Minibinder design against a GPW/gp25 family protein from Deefgea

A tryptophan projecting from a helix is the most distinctive residue of this site on the target, a GPW/gp25 family protein from Deefgea. The binder is a helical minibinder of 90 residues. All structures and binding effects described here are predicted by computation, and none is measured in the laboratory.

Target sequence: MDVTEIQSSEWSMALGQFDRVVEAFADVDQCLRIIIRTPKGSDPHRPLFGCDIWQHLDKPINQVRPLVIRELIDALSMWEPRIMLLRIEVEAADLHWLNFKIVWQPAAGGEPRQTEVFYRE

Starting binder sequence: SQREEVEMFLKALREQIKAAKKKEKEPKEVLRDLIKVAREKMDDKDARKELVRSLERLLKEFEKSNFDRSDLIFELRELIKVLEKNFINN

Predicted complex (target, then binder):
């Protein structure tokens, strides 16, 4: 049997490592969005999973912002351990929309990254 | 040779990173240009296949996610490190 027939190519092995790095960052980004958009109790297998931002949406933005930031810190810290939160910004986009900017870095260290989430009331 | 092809592609990566840092090219344009280099300039069949596949995956992540210019530069530098480790500095 030819050795090359049973081995991954040098190129396949090298780029697989790179692909895994890209996928890991994309997966974290997606997980943050899911946590933020999932009301607690929505997943019957994990009833505490998610975030209860909806509870605060009938208030003026200056009252909503600190409550939402607290909810986001609690939920993301509990359910996404791969990150360290650096900053959360919450702004009204219009009457029925909030914009969240989540600045984070990998918990193991690395450069800061940002996830932006538009949340409809 | 394989080494010569890798060094050519590394040069293209560094040139595209420079263009991205100077804001002369948008992130998607950088990736499309690198895909073109892989298709047209890499003679090695595995190199063409795997580089195009990985760069197209990265392009798709840019299209669907909040990846920005600094994320592009970070990922292209990681690609440089991977290529150097496996084909230059082995």
């Amino acid at each position: 049997m030819d050795v090359t027939e049973i081995q991954s190519s040098e190129w396949s092995m090298a780029l697989g490592q790179f692909d895994r790095v890209v996928e890991a960052f994309a997966d974290v980004d997606q997980c943050l969005r899911i946590i933020i958009r999932t009301p607690k109790g929505s997943d019957p297998h994990r009833p505490l999973f998610g975030c209860d931002i909806w509870q605060h949406l009938d208030k003026p933005i200056n009252q909503v912002r600190p409550l939402v930031i607290r909810e986001l810190i609690d939920a993301l810290s509990m359910w996404e351990p791969r990150i360290m939160l650096l900053r959360i910004e919450v702004e009204a986009a219009d009457l029925h929309w909030l914009n969240f900017k989540i600045v984070w870095q990998p918990a193991a260290g690395g450069e800061p990254r940002q996830t932006e989430v538009f949340y409809r009331e | 040779s394989q080494r010569e092809e890798v060094e050519m592609f590394l040069k293209a990566l560094r040139e595209q990173i420079k263009a991205a840092k100077k804001k002369e090219k948008e992130p998607k344009e950088v990736l499309r240009d690198l895909i073109k280099v892989a298709r047209e300039k890499m003679d090695d069949k595995d190199a063409r296949k795997e580089l195009v596949r990985s760069l197209e995956r990265l392009l798709k992540e840019f299209e669907k996610s909040n990846f920005d210019r600094s994320d592009l530069i970070f990922e292209l530098r990681e690609l440089i490190k991977v290529l150097e480790k496996n084909f230059i500095n082995n």

At the start, binder helices 3 and 4 lie against target Trp11, Leu15, Phe18 and Val22, with salt bridges to target Asp19 and Arg113. Each step edits the best design so far, and only improvements are carried forward. Residues belong to the binder unless marked as the target's.

1. Q2F, A47E and E75F come together. Gln2 grazes target Glu10 and Trp11, Ala47 rests on target Trp11, and Glu75 lies on target Phe18 and Val22 while pairing with target Arg113. Set against the starting design, the variant has superior predicted binding and is kept. Phe2 covers target Gln7 and Trp11, Glu47 hydrogen-bonds to target Gln7 and makes a backbone hydrogen bond with target Trp11, and Phe75 spans target Phe18, Val21, Val22 and Phe25. A ring probably suits that nonpolar patch better than a carboxylate, though no single edit can be credited.

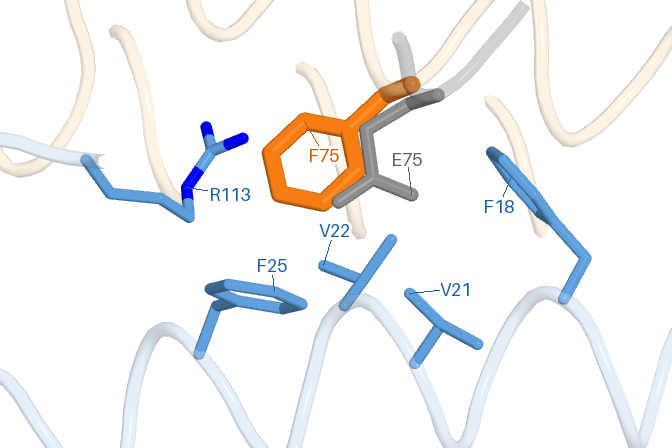
E75F beside target Phe18, Val21, Val22, Phe25 and Arg113, with the old side chain gray, the new one orange and target residues blue. Each close-up shows one of several predicted models, with close polar atoms joined by dashes; the description keeps to bonds found in a majority of the models.

2. S70T and L79F both fall in helix 4, where Ser70 has no lasting target contact and Leu79 touches target Phe18. The predicted change in binding is essentially none, and neither edit is kept. Phe79 reaches target Leu15 as well as Phe18, but the wider contact brings no evident benefit here.

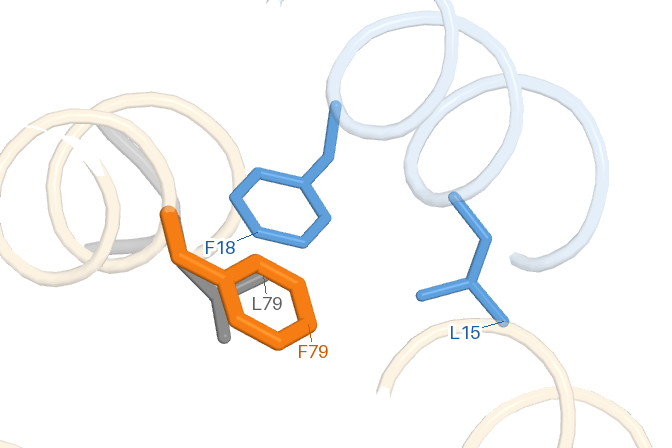
L79F beside target Leu15 and Phe18.

3. D71K reverses a charge in helix 4, where Asp71 forms a salt bridge with target Arg113. Predicted affinity improves over the best design so far, and the edit is kept. Lys71 lies along target Phe25 and pairs with target Asp29, despite the nearby positive charge of target Arg33. Elsewhere, Asp68 gains a hydrogen bond to target Gln114, while Phe67 leaves target Phe25 and Ala26. Lysine may fit because it offers both a nonpolar stem and a charged tip.

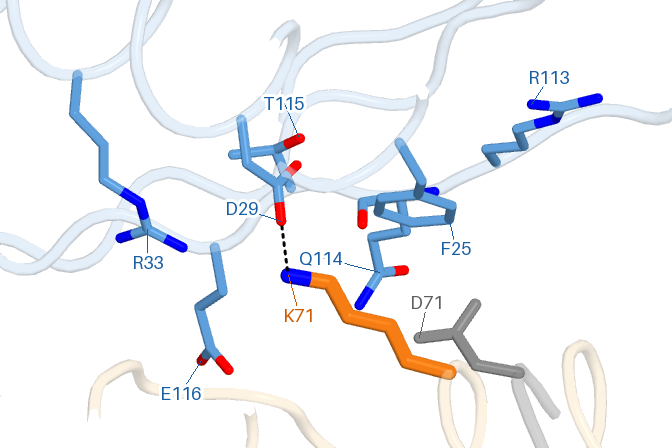
D71K among target Phe25, Asp29, Arg33 and Arg113.

4. E26P changes a loop residue with no steady target partner, and L79F replaces the leucine on target Phe18. In this variant, the binder's modelled hold on the target is weaker, so both are dropped. Phe79 again adds target Leu15, but Asn66 leaves target Phe118 and Asp68 loses its bond to target Gln114. Those losses along the target's strand may outweigh the gain.

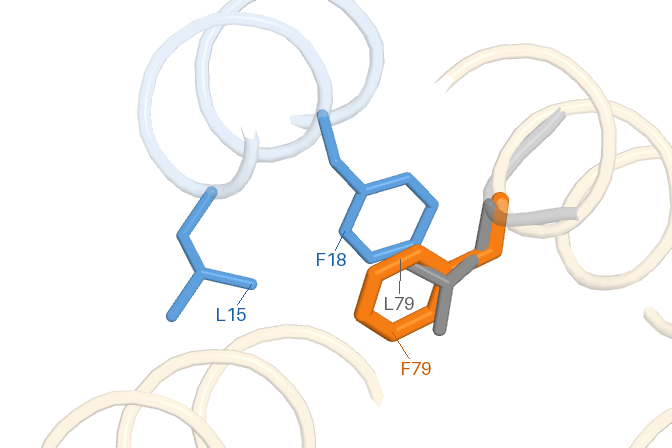
L79F beside target Leu15 and Phe18, with the old binder laid onto the new pose.

5. A19K, S70T and L79F are combined. Ala19 in helix 1 is off the interface, Ser70 brushes target Gln114, and Leu79 meets target Phe18. Relative to the best design so far, the edits weaken the predicted association and are discarded. Only Phe79 engages the target, at Leu15 and Phe18, while Asn66 and Glu78 lose target Phe118 and Phe18 respectively. The larger ring may be hard to accommodate in this setting.

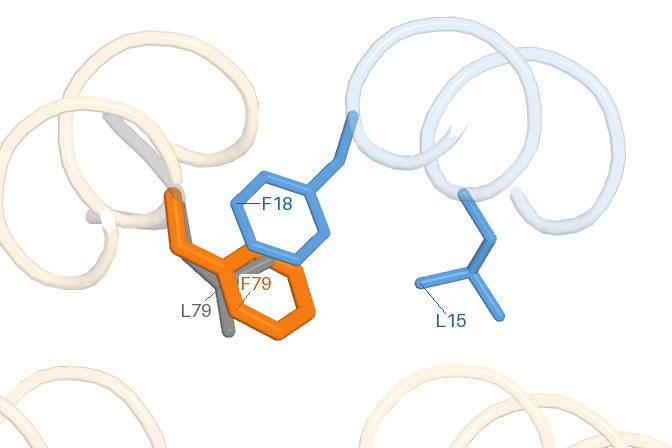
L79F with target Leu15 and Phe18.

6. N66P replaces a loop residue resting on target Phe118, and S70T replaces the serine brushing target Gln114. It would seem that the pair leaves predicted affinity higher, and both are kept. Thr70 now sits against target Gln114, although Pro66 has no stable contact and Lys71 loses its bridge to target Asp29. Proline may stiffen the loop and help seat the threonine, but the contacts alone do not explain the gain.

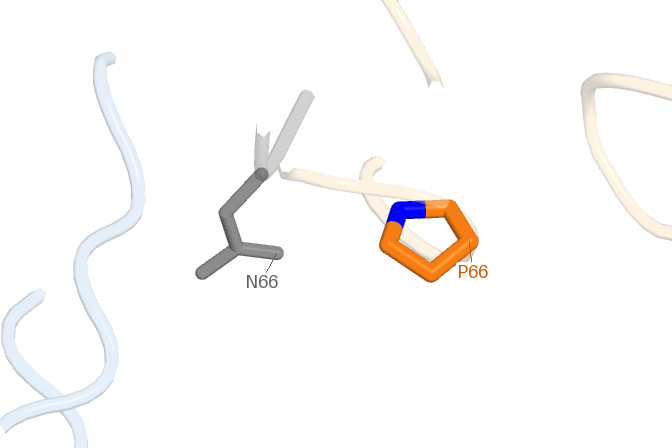
N66P, with the old binder laid onto the new pose and no target residue near enough to draw.

7. E78D shortens a helix 4 side chain that leans on target Phe18. Compared with the best design so far, the variant's computed binding is inferior, so Glu78 stays. Asp78 keeps that contact and gains a salt bridge to target Arg113, but Asp68 loses its bond to target Gln114 and Phe74 leaves target Val21. The new bridge may come at the expense of the surrounding fit.

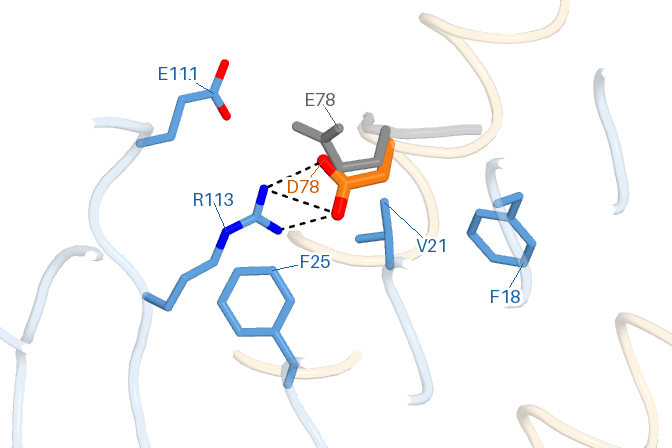
E78D among target Phe18, Val21, Phe25, Glu111 and Arg113.

8. E26P and L79F are tried again, with Glu26 still off the interface and Leu79 on target Phe18. The predicted change in binding is an increase, and both are kept. Pro26 stays clear of the target, Phe79 spans target Leu15 and Phe18, and Val82 and Asn86 gain contact with target Gln17. The only difference from step 4 is the presence of Pro66 and Thr70, which may let the binder accept the ring without losing the bond from Asp68 to target Gln114.

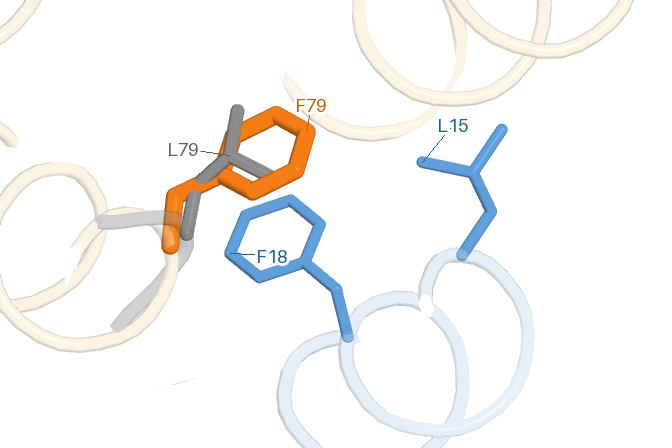
L79F next to target Leu15 and Phe18.

9. E47K reverses the charge of the helix 3 residue bonded to target Gln7 and Trp11, and F74W enlarges the helix 4 ring on target Val21 and Arg113. Predicted affinity is diminished versus the best design so far, and neither is kept. Lys47 hydrogen-bonds to target Ser8 instead of Gln7. Trp74 adds target Phe25, but Phe75 loses target Phe18 and Val21, suggesting that the larger ring crowds its neighbour.

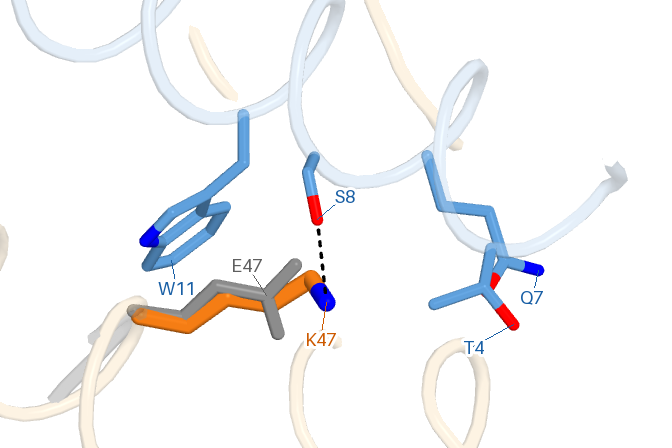
E47K among target Thr4, Gln7, Ser8 and Trp11.

10. L58I reshapes a helix 3 side chain touching target Phe18 and Val22. The binder's predicted hold is about the same, so Leu58 stays. Ile58 keeps only target Phe18, and Phe75 loses some contact, while Glu47, Arg57 and Val82 gain some. These changes plausibly cancel out.

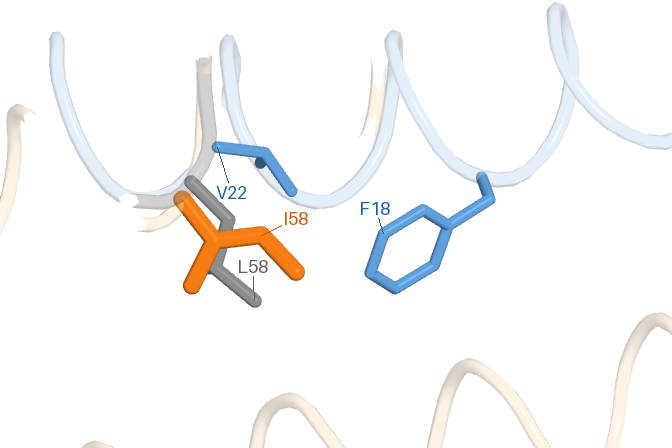
L58I beside target Phe18 and Val22.

11. K64M, K81Y and V82Q come together. Loop residue Lys64 rests on target Arg33, while in helix 4 Lys81 pairs with target Glu111 and Val82 sits on target Ala14 and Gln17. The edits greatly weaken the modelled association and are dropped. The binder shifts, Met64 and Tyr81 find no steady partners, and Gln82 lies on target Gln17 and Phe18. The lost salt bridge and the polar replacement for valine may both contribute.

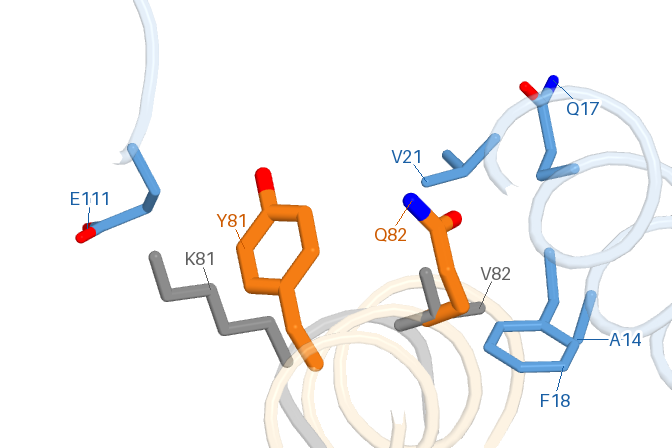
V82Q and K81Y among target Ala14, Gln17, Phe18, Val21 and Glu111.

12. S65N alters a loop residue skimming target Arg33 and Glu116, and V82T alters the valine on target Ala14 and Gln17. The pair appears to leave predicted affinity lower and is not kept. Asn65 bonds to the backbone of target Glu116, but Lys64 and Asp68 lose contacts, and Thr82 retains only target Ala14. Either a disturbed loop or the added polarity at position 82 could be responsible.

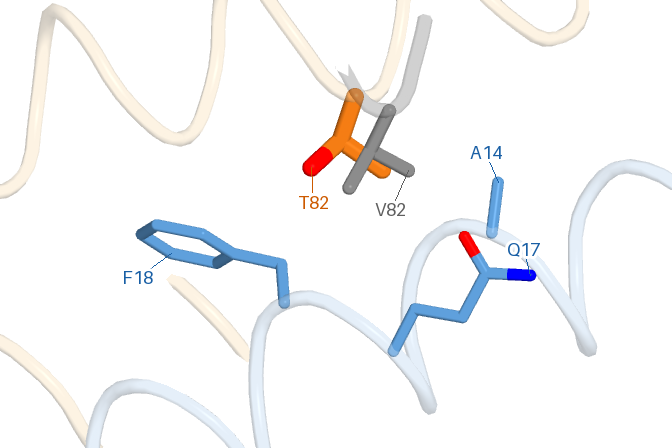
V82T beside target Ala14, Gln17 and Phe18.

13. T70H replaces the threonine on target Gln114, and F74V replaces the ring on target Val21 and Arg113. Set against the best design so far, the variant has far inferior predicted binding and is discarded. His70 only skims target Pro112, Arg113 and Gln114, and Val74 falls short of target Val21. This end of helix 4 probably loses its close fit.

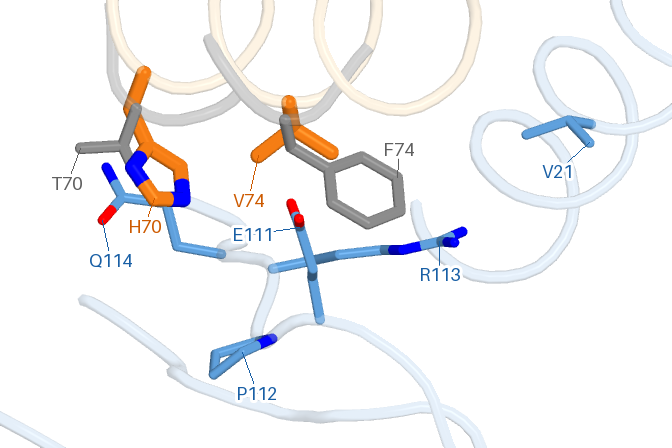
F74V and T70H among target Val21, Pro112, Arg113 and Gln114.

14. F2W enlarges the helix 1 ring on target Gln7 and Trp11, and F79L removes the ring on target Leu15 and Phe18. The computed change in binding is a decrease, so both phenylalanines stay. Trp2 finds no new partners, while Leu79 gives up target Leu15. That loss is a plausible cause, consistent with step 8, though it is not isolated.

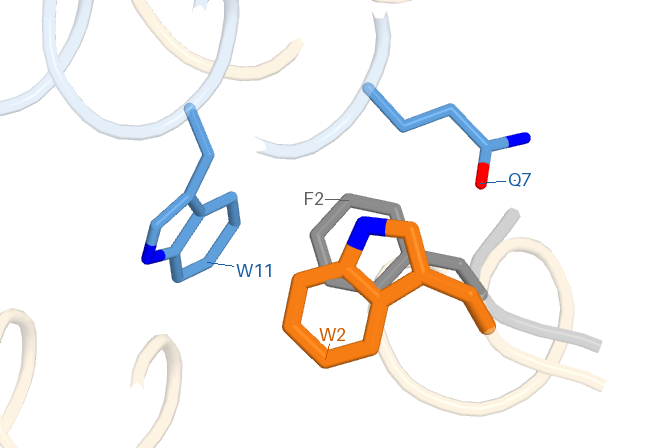
F2W beside target Gln7 and Trp11.

15. E47H replaces the glutamate bonded to target Gln7 and Trp11, and F75I replaces the ring across target Phe18, Val21, Val22 and Phe25. Predicted affinity is sharply diminished, and both are dropped. His47 trades target Gln7 for Ser8, and Ile75 misses target Val21 and Val22. Isoleucine seems too small for the patch, although the change at position 47 may also cost.

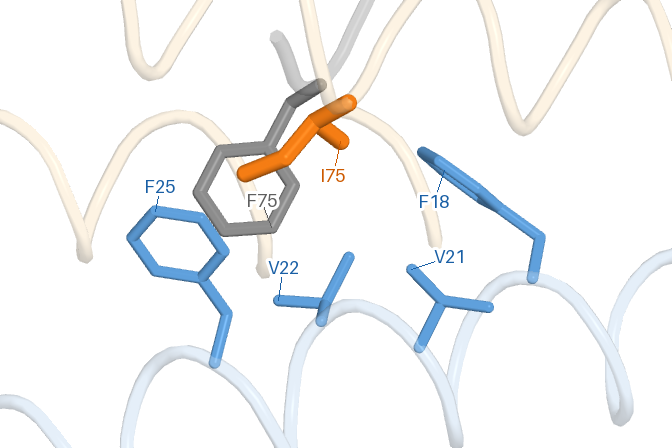
F75I among target Phe18, Val21, Val22 and Phe25.

16. E50L alters a helix 3 residue that lies on target Trp11 and hydrogen-bonds to target Ser12, while F67W alters a loop residue grazing target Glu116. The binder's expected hold is weaker, and neither is kept. Leu50 touches the same partners but cannot make the hydrogen bond. Trp67 has no lasting contact, and Asp68 loses its bond to target Gln114. The missing polar contacts may explain the decline.

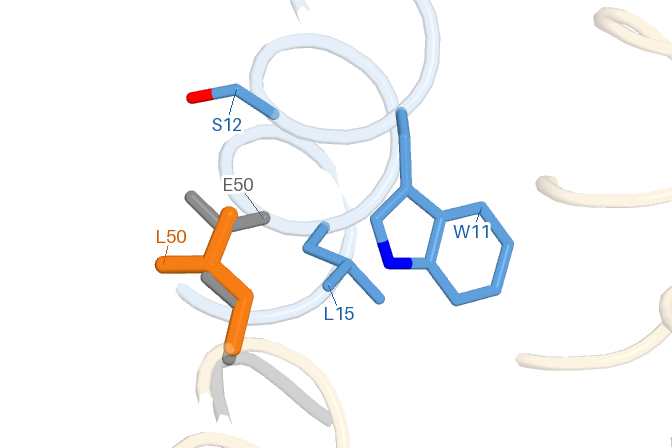
E50L beside target Trp11, Ser12 and Leu15.

17. E50M and E61V remove acids from helix 3. Glu50 engages target Trp11 and Ser12, and Glu61 lies on target Val22 and Ala26, near target Asp29. Relative to the best design so far, the pair weakens the predicted association and is dropped. Met50, like leucine, lacks the bond to target Ser12, and Val61 scarcely reaches its partners. Any relief of charge repulsion apparently fails to compensate.

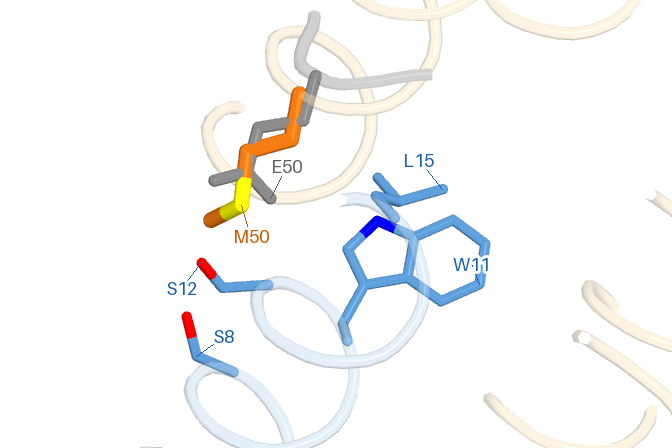
E50M among target Ser8, Trp11, Ser12 and Leu15.

18. D68N neutralizes a loop residue bonded to target Gln114 and lying against target Glu116, and F75M replaces the ring over target Phe18, Val21, Val22 and Phe25. It would seem that these edits leave predicted affinity far lower, so neither is kept. Asn68 loses the hydrogen bond, and Met75 holds only target Val22 and Phe25. As in step 15, incomplete coverage of the patch is a likely contributor.

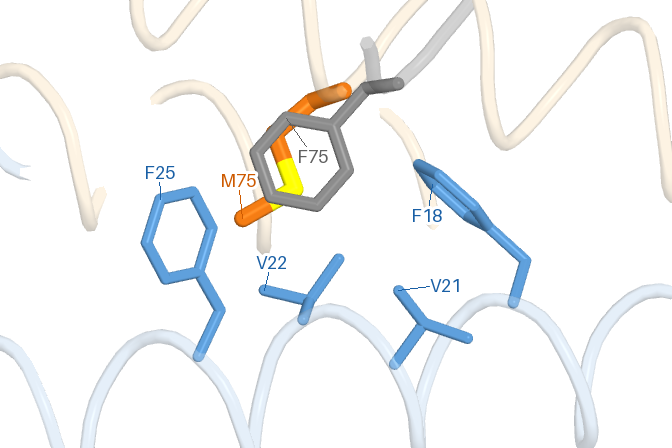
F75M among target Phe18, Val21, Val22 and Phe25.

19. F79R puts arginine in place of the ring on target Leu15 and Phe18. Against the best design so far, the variant's predicted binding is far inferior, and Phe79 stays. The variant cannot be placed reliably on the target, so its contacts are unknown. Burying a charge against these nonpolar residues is the likely problem.

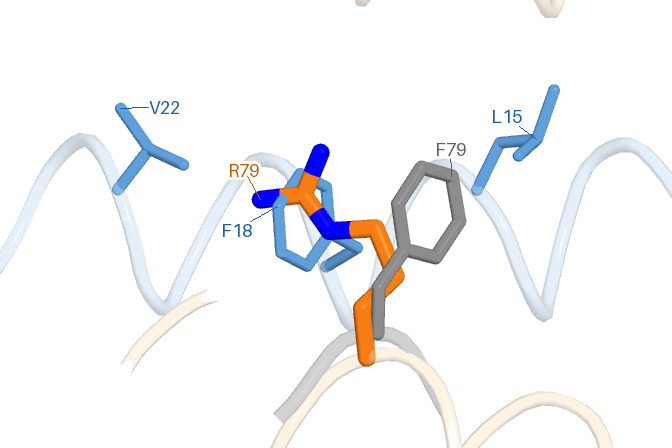
F79R near target Leu15, Phe18 and Val22, with the variant laid onto the earlier design's pose.

The best design overall comes from step 8 and carries Q2F, E26P, A47E, N66P, S70T, D71K, E75F and L79F. It is predicted to bind far better than the start, and its interface is modelled with confidence.

Final binder sequence: SFREEVEMFLKALREQIKAAKKKEKPPKEVLRDLIKVAREKMDDKDERKELVRSLERLLKEFEKSPFDRTKLIFFLREFIKVLEKNFINN

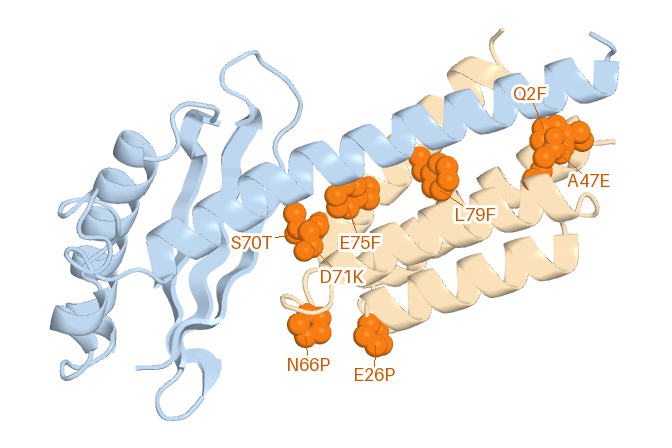
The whole final complex, with the target pale blue, the binder pale orange and side chains that differ from the start as orange spheres.

The predictions favor a binder that covers the target's nonpolar helical surface. Phe2, Met42, Leu51, Leu83 and Phe87 surround target Trp11, while phenylalanines at 74, 75 and 79 together cover target Leu15, Phe18, Val21, Val22 and Phe25. Phe79 is favored only once Pro66 and Thr70 are present, and a small nonpolar valine appears to suit position 82.

Around that core, the favored designs have glutamates at 47 and 50 to hydrogen-bond with target Gln7 and Ser12, Asp68 and Thr70 at target Gln114, Lys71 along target Phe25, and Lys81 opposite target Glu111. Most of these preferences are inferred from combined edits. The predictions argue against arginine at 79, nonaromatic side chains at 75, a larger or smaller residue at 74, a shorter acid at 78, polar residues at 82 and nonpolar ones at 50.